# Reading a minibinder's interface with a metal-binding protein

The target, a metal-binding protein from Pseudomonadota: MTLHSNRIETTRESASPLSRRSLLMAAAVMALPAWAATSAQPGTGVVEVWKSPSCGCCKDWVAHLESNGFKVKVHDEGNTDARVRLGMPIRYGSCHTARVDGYVLEGHVPVREIRRLLKERPKAVGLAVPAMPVGSPGMDGPEYGGRKDPYDVLLIARDGGSSVYQAYR

The starting binder, 86 residues long: MSIESLEEVIRLLNEAEELVKSGASKREIKRVLYKIKRVVGDDKYMREDVYDLLLFADQGLNKALLMHIAFFRKYVKKKLEEELSQ

Predicted structure:
């Protein structure tokens, strides 16, 4: 058996050609039309809201959503059936129940927490603000004299438990 | 609803409010709320407000109960004004 020479020569090419070709096909940065930028819906799809027609604070909460760029569909048939059907535990109950992107919103949930919810997308039923705290969205008209009671926005777990998602003091 | 029924709902809401403010029992408060339920009868929309009042009373949520009494009273007063102007 003849032994083969194992001599290996490596030639290092030290030429580092500078990429001198900016292909200056003038890259026109196309400015997007202003109307396209302003037509983007913040957050997501339609918010469905179940309330009674008698609920003034519910109407004001709907206005809060709309003034913040949400499209809202209102069902003026009360929320008792909707709360059960959508799986929101009654102990977190308020005067209206809403649904957006598979999440349930019970009561006067601020748009800030709705946007956070839809960005973070936790495994949860949704959010609740039980009752109707003074100073929450829709409970903040001039008749309250600027009063703000403390309240929590609760994250409602699928097992029916809750945790504080945001505290308002 | 008749003018008389709307006036009776307002009176009963005032009674419920005073019971809550005075620290009355859940049972005493709910007795008045069930009177409201009977007066409201088949009114599809006002029945939902009564269900909310009963929910808050059952849960001991006295702030929510007082606030919803105030909203429902405002609505009923508006309905009463509409009936008086016809």
């Amino acid at each position: 058996m003849t032994l083969h020479s194992n001599r290996i020569e490596t030639t290092r090419e030290s030429a580092s050609p500078l990429s001198r070709r900016s292909l200056l096909m003038a890259a026109a940065v196309m400015a997007l039309p202003a109307w396209a930028a302003t037509s983007a819906q913040p957050g997501t799809g339609v918010v469905e809201v179940w309330k009674s027609p008698s609920c003034g604070c519910c109407k004001d909460w709907v206005a809060h959503l709309e003034s913040n760029g949400f499209k809202v569909k209102v069902h003026d048939e009360g929320n008792t059936d909707a709360r059960v059907r959508l799986g929101m535990p009654i102990r977190y109950g308020s005067c209206h129940t809403a649904r957006v992107d598979g999440y349930v919103l019970e009561g006067h949930v601020p748009v800030r927490e709705i946007r956070r919810l839809l960005k973070e997308r936790p495994k949860a039923v949704g959010l609740a603000v039980p009752a109707m705290p003074v100073g929450s969205p829709g409970m903040d008209g001039p008749e309250y004299g600027g009063r703000k009671d403390p309240y929590d926005v609760l994250l409602i777990a699928r097992d029916g438990g809750s945790s504080v998602y945001q505290a308002y003091r | 609803m008749s003018i008389e029924s709307l006036e009776e709902v307002i009176r009963l809401l005032n009674e419920a409010e005073e019971l809550v403010k005075s620290g009355a029992s859940k049972r005493e408060i709910k007795r008045v709320l069930y009177k409201i339920k009977r007066v409201v009868g088949d009114d599809k929309y006002m029945r939902e407000d009564v269900y909310d009042l009963l929910l808050f009373a059952d849960q001991g949520l006295n702030k929510a109960l007082l606030m919803h009494i105030a909203f429902f009273r405002k609505y009923v007063k508006k309905k009463l004004e509409e009936e008086l102007s016809q």

The site consists mostly of target loops, around Ser54, Gly78, Gly93 and Met132, which the binder meets with helices 3 and 4. Nothing here is measured in an assay; structures and binding outcomes alike are computed. Each variant is built on and compared with the template, the best design so far.

## Along helices 3 and 4

Problem: Binder Gln59 grazes target Ile90 and Arg91, while binder Lys74 has no steady partner. Does Gln59Ala with Lys74Glu make a better binder?

Solution: No, it is predicted to make a worse one. No reliable bound structure emerges to explain why, and neither substitution can be blamed alone.

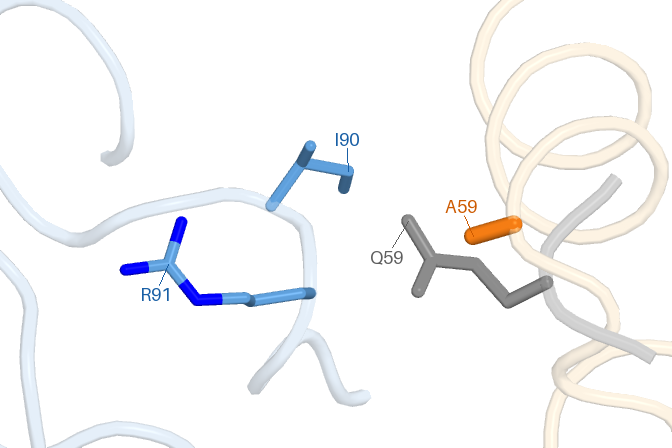
Gln59Ala near target Ile90 and Arg91, with the old side chain gray, the new one orange and target residues blue. In every panel, a dashed line is a polar contact in that particular model; a bond that most other predictions lack is treated as absent in the text.

Problem: Binder Asp49 hydrogen-bonds to target Ser54; binder Lys79 makes no lasting contact. Is binding preserved, improved or reduced following Asp49Glu with Lys79Val?

Solution: Greatly reduced, in the prediction, with the docking left uncertain. Glutamate's extra length may misplace the hydrogen bond, although Lys79Val could contribute.

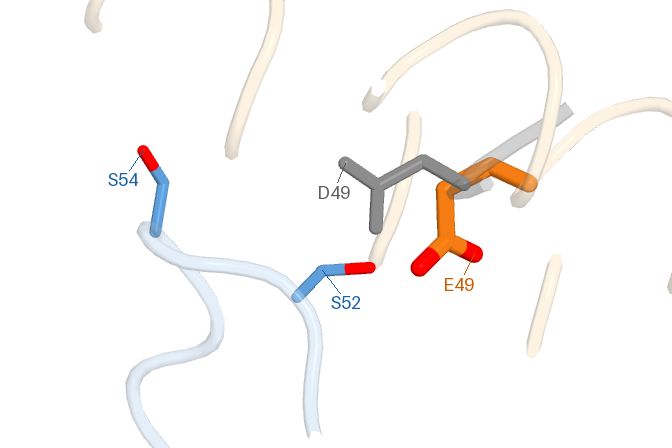
Asp49Glu near target Ser52 and Ser54.

Problem: Binder Tyr75 rests against target Ser54. Does Tyr75Asn improve recognition of the target?

Solution: No, predicted recognition worsens. The new contacts are unresolved, but asparagine probably cannot cover the serine as a ring does.

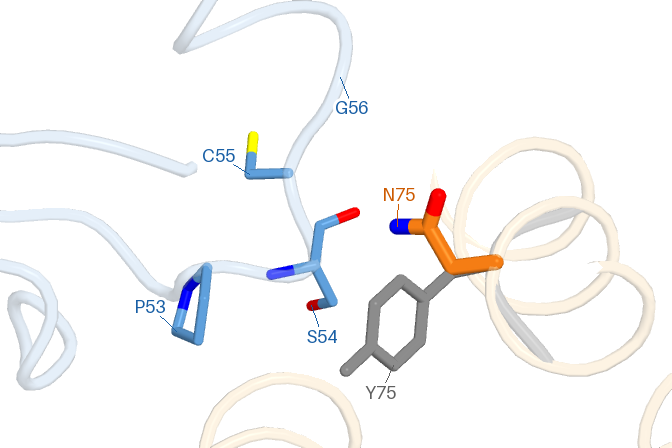
Tyr75Asn laid onto the template's pose, near target Pro53, Ser54 and Gly56.

Problem: Binder Leu55 lies against target Ile90 and Gly93. Can the Leu55Trp variant out-bind the template?

Solution: No, it is predicted to fall far short and finds no convincing placement. The broad, rigid indole may not fit against this loop.

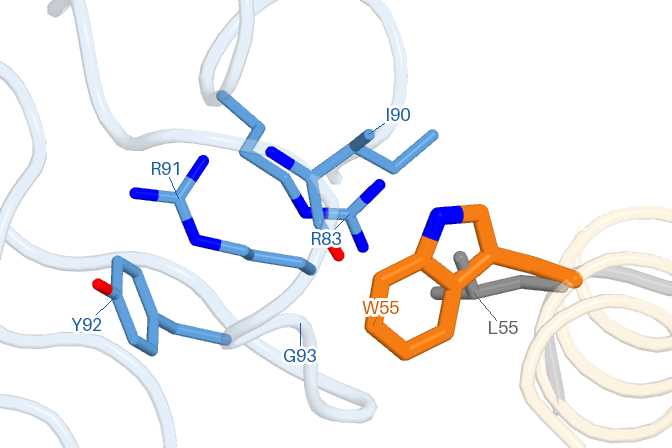
Leu55Trp laid onto the template's pose, near target Arg83, Ile90 and Gly93.

Problem: Binder Glu48 touches target Gly78 and hydrogen-bonds to the target's Asn79 and Thr80 backbone and Thr80 side chain. Does Glu48Thr tend to improve or spoil binding?

Solution: It spoils predicted binding. The geometry is uncertain, but threonine is probably too short to make those bonds.

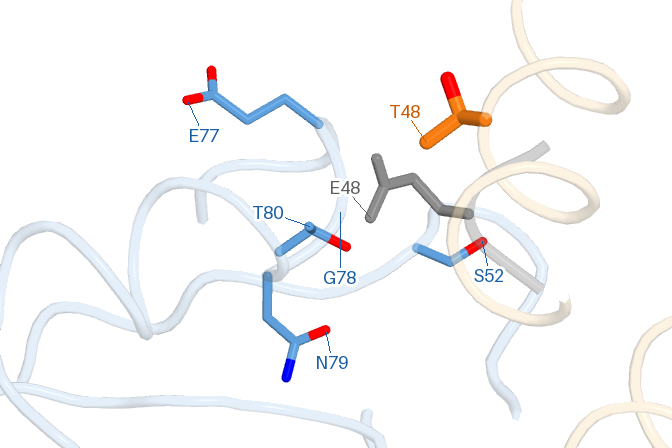
Glu48Thr near target Gly78, Asn79 and Thr80.

Problem: Binder Met67 leans on target Met139 and Tyr144. Does Met67Trp make a better binder?

Solution: No, the model expects a worse one and offers no dependable complex. A bulky ring here may hold helix 4 away from the target.

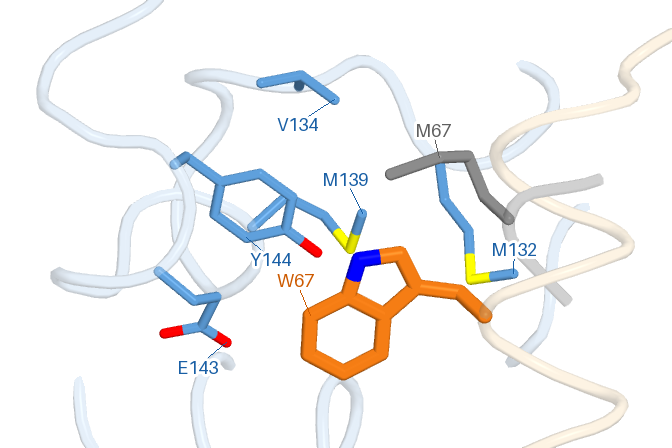
Met67Trp near target Met132, Met139 and Tyr144.

Problem: Binder Phe56 nestles among target Ser94, Ala131 and Met132. Is binding preserved, improved or reduced following Phe56Leu?

Solution: Reduced, by prediction. Leucine's placement is unclear; though still hydrophobic, it may fill this space less well than a flat ring.

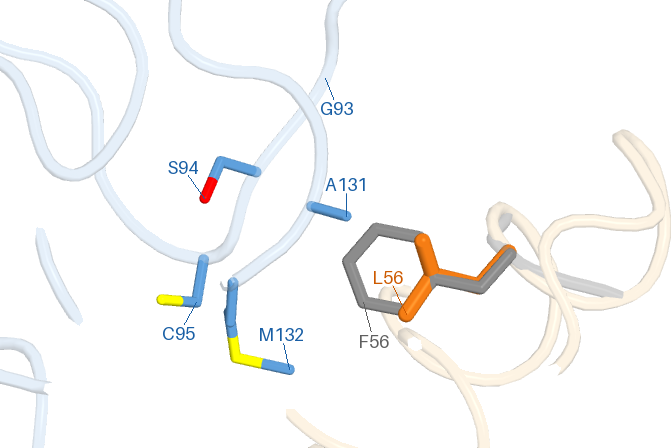
Phe56Leu laid onto the template's pose, near target Ser94, Ala131 and Met132.

Problem: Binder Glu48 hydrogen-bonds to target Asn79 and Thr80. Does Glu48Lys confer improved recognition?

Solution: No, modelled recognition worsens, with no trustworthy arrangement to inspect. Lysine has length but cannot accept hydrogen bonds from backbone amides, which suggests that the carboxylate matters as well as reach.

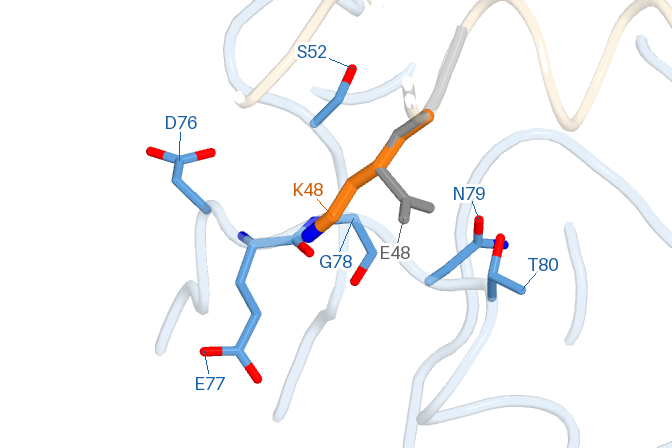
Glu48Lys laid onto the template's pose, near target Gly78, Asn79 and Thr80.

Problem: Binder Asp49 shares a hydrogen bond with target Ser54. Can the Asp49Leu variant out-bind the template?

Solution: No, its computed binding falls short. Its contacts are undetermined, but a nonpolar leucine would presumably leave the serine without its partner.

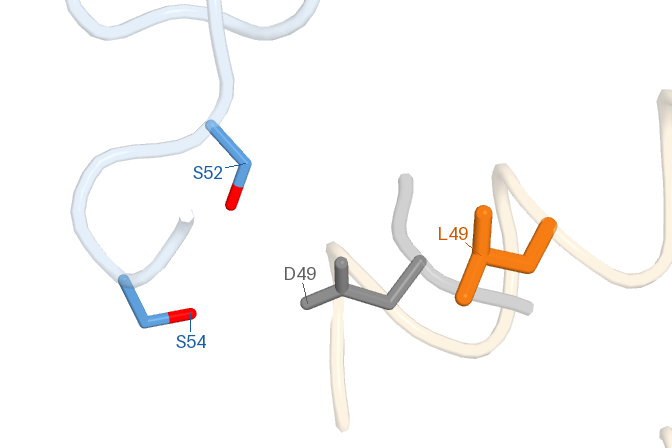
Asp49Leu near target Ser52 and Ser54.

## The target's methionine patch and surrounding loops

Problem: Binder Met67 contacts target Met139 and Tyr144, and binder His68 contacts target Met132. Does Met67Ala with His68Ile tend to improve or spoil binding?

Solution: It greatly improves predicted binding, and both substitutions enter the template. Ala67 only brushes target Met132 and Met139, Ile68 lies against Met132, and binder Phe71 gains contact with target Gly56. Less bulk at 67 and a more hydrophobic residue at 68 may seat helix 4 better, though their contributions cannot be separated.

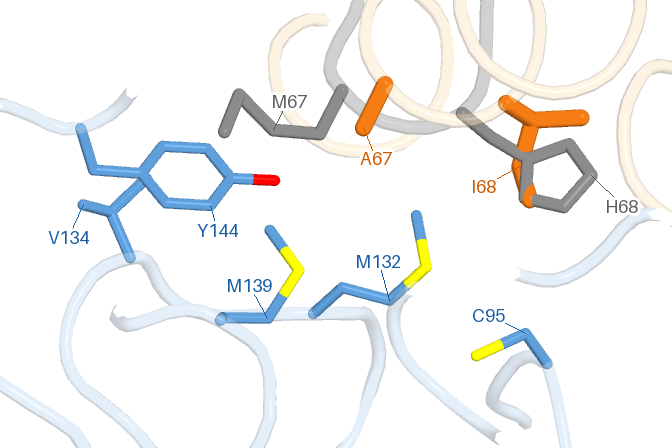
Met67Ala and His68Ile near target Met132, Met139 and Tyr144.

Problem: Binder Leu55 covers target Ile90 and Gly93. Does Leu55Ala make a better binder?

Solution: No, a worse one is predicted. Ala55 scarcely reaches Ile90, and the binder shifts. Its Glu48 loses the hydrogen bonds to target Asn79 and Thr80, although its Asp52 gains one to Thr80. A longer side chain at 55 probably keeps helix 3 in position.

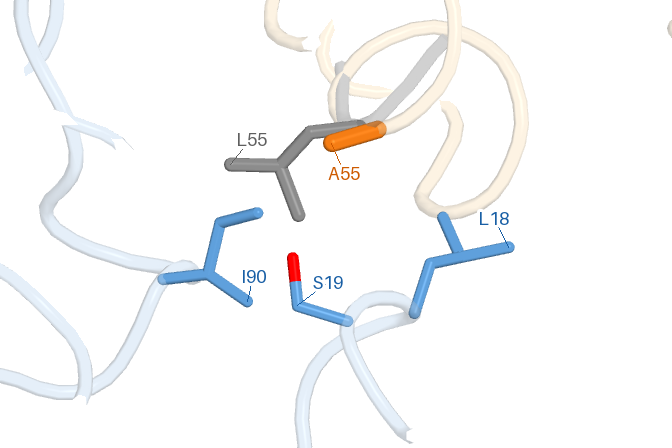
Leu55Ala near target Ile90, with the old binder laid onto the new pose.

Problem: Binder Tyr45, on helix 3, sits against target Pro53. Is binding preserved, improved or reduced following Tyr45Ala?

Solution: Improved, in the model, so Ala45 joins the template. Alanine still touches Pro53, suggesting that the ring is dispensable, but the contacts do not explain the gain.

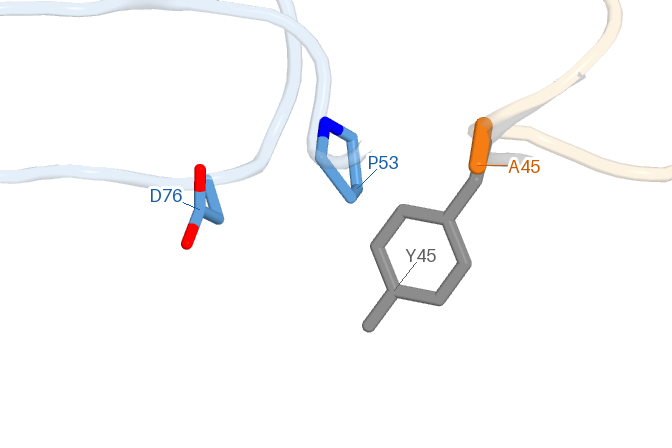
Tyr45Ala near target Pro53 and Asp76.

Problem: Binder Phe56 meets target Ser94, Ala131 and Met132, while Leu61, in a binder loop, skims Ala131. Does Phe56Ile with Leu61Met improve recognition?

Solution: No, predicted recognition worsens sharply. Ile56 keeps Ala131 and Met132 but loses Ser94, and Met61 presses on target Ala131 and Pro133. Elsewhere, binder Lys44 gains a salt bridge to target Asp81, binder Lys63 loses its bridge to target Asp149, and binder Leu55 leaves target Ile90. Losing the ring is a plausible cause, given Phe56Leu, but Met61 may share the blame.

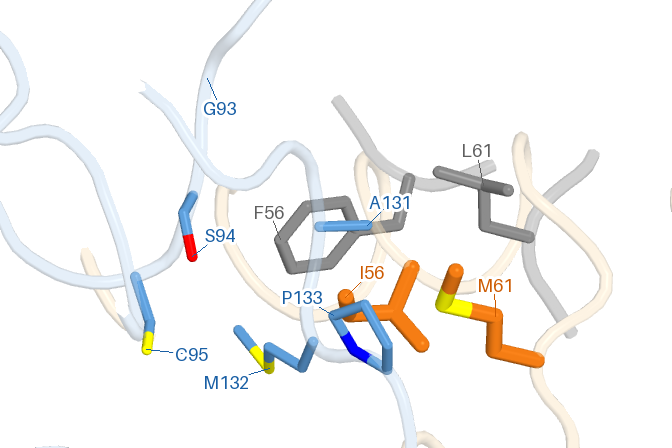
Phe56Ile and Leu61Met near target Ser94, Ala131, Met132 and Pro133.

Problem: Binder Leu55 adjoins target Ile90 and Gly93. Can the Leu55Arg variant out-bind the template?

Solution: No, it roughly ties in the prediction, and leucine stays. Arg55 keeps those contacts and hydrogen-bonds to the target's Ser94 backbone, but approaches target Arg83. Its flexible stem probably stands in for leucine, while charge repulsion may cancel the new bond's benefit.

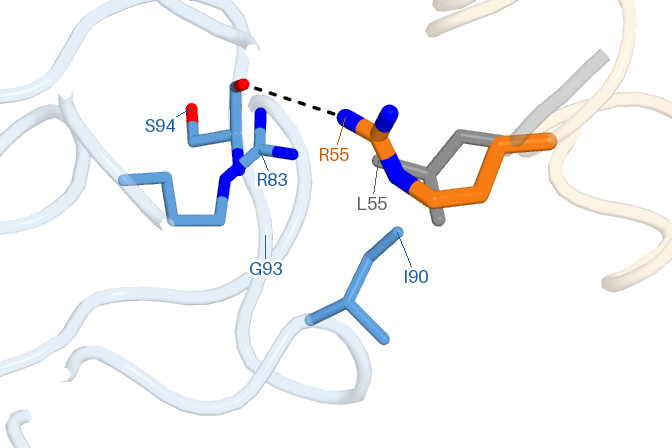
Leu55Arg near target Arg83, Ile90, Gly93 and Ser94.

## Around target Ser54, Ala131 and Thr80

Problem: In the current template, binder Asp49 hydrogen-bonds to target Ser52 and Ser54. Does Asp49Pro tend to improve or spoil binding?

Solution: It is expected to spoil it. Pro49 hardly meets the serines, and despite new polar contacts nearby, binder Glu48, Leu55 and Phe56 each lose some contact. Proline cannot replace aspartate's hydrogen bonds and may also distort helix 3.

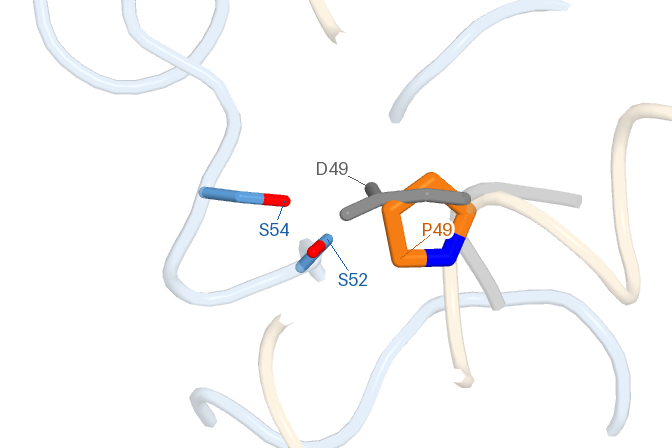
Asp49Pro near target Ser52 and Ser54.

Problem: Binder Leu61 makes only glancing contact with target Ala131. Does Leu61Ser make a better binder?

Solution: Yes, it is predicted to, and Ser61 is carried forward. Serine also just grazes Ala131, but binder Leu55 now reaches target Ser94, binder Phe56 reaches target Cys95, and binder Gln59 hydrogen-bonds to the target's Gly93 backbone. A small loop residue may let helix 3 settle closer.

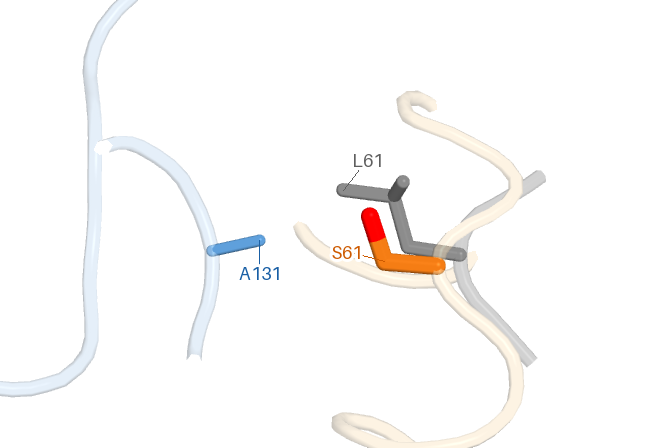
Leu61Ser near target Ala131.

Problem: Binder Ala64, on helix 4, abuts target Met132. Does Ala64Gln confer improved recognition?

Solution: No, computed recognition is far worse. Gln64 still touches Met132 and adds a hydrogen bond to its backbone, but binder Gln59 loses its bond to target Gly93. The larger side chain probably crowds a close fit, costing more than its hydrogen bond returns.

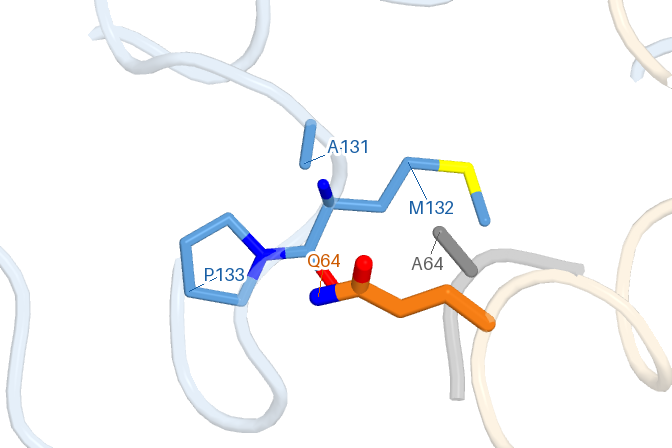
Ala64Gln near target Ala131, Met132 and Pro133.

Problem: Binder Tyr51 rests on target Thr80, and binder Tyr75 on target Ser54. Can the variant with Tyr51Asp and Tyr75Phe out-bind the template?

Solution: No, it is predicted to fall short. Asp51 retains little contact with Thr80, Phe75 still covers Ser54, and binder Leu55 loses target Ser94. Thinner packing at 51 may be responsible, but neither substitution is tested alone.

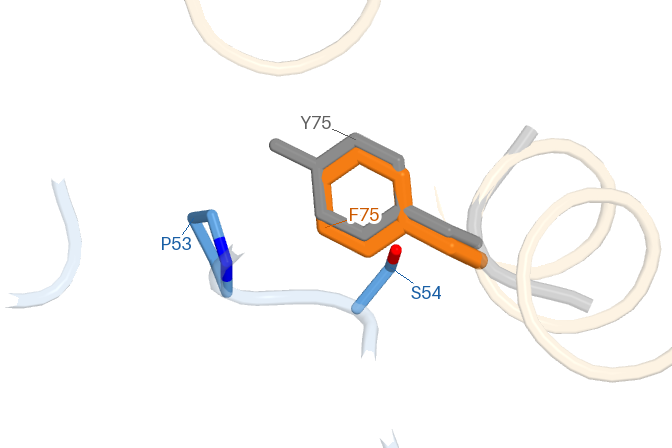
Tyr75Phe near target Pro53 and Ser54.

## The whole interface

The best design carries Tyr45Ala, Leu61Ser, Met67Ala and His68Ile. Its interface is modelled with confidence, and it is predicted to bind far better than the starting binder.

Its sequence: MSIESLEEVIRLLNEAEELVKSGASKREIKRVLYKIKRVVGDDKAMREDVYDLLLFADQGSNKALLAIIAFFRKYVKKKLEEELSQ

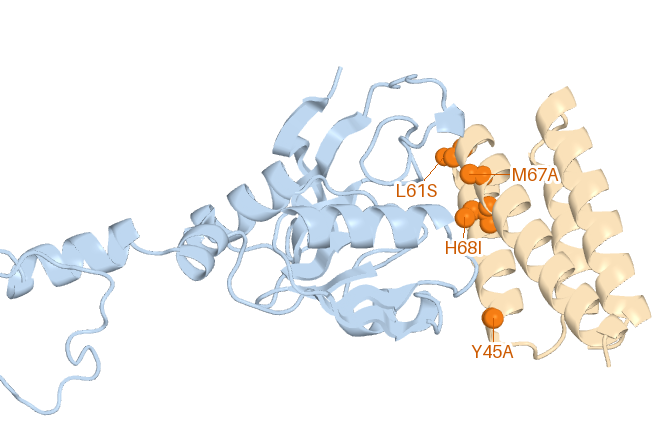
The final complex, with the target pale blue, the binder pale orange and side chains that differ from the start as orange spheres.

On binder helix 3, the predictions favor acidic hydrogen-bond acceptors: Glu48 for target Asn79 and Thr80, and Asp49 for target Ser52 and Ser54. Position 55 suits leucine or the flexible arginine against target Ile90 and Gly93, and position 56 suits phenylalanine between target Ser94 and Met132. Binder Tyr51 and Gln59 add contacts, though their individual worth is untested.

On helix 4, the favored binder presents small Ala64 and the pairing of Ala67 with hydrophobic Ile68 to target Met132. Its aromatic Phe71 covers target Gly56 and Cys57, and its Tyr75 covers target Ser54. Small residues are also favored at binder positions 45 and 61.

The predictions argue against replacing the binder's carboxylates at 48 and 49, removing its rings at 56 and 75, putting alanine or tryptophan at 55, or adding bulk at 64 or 67.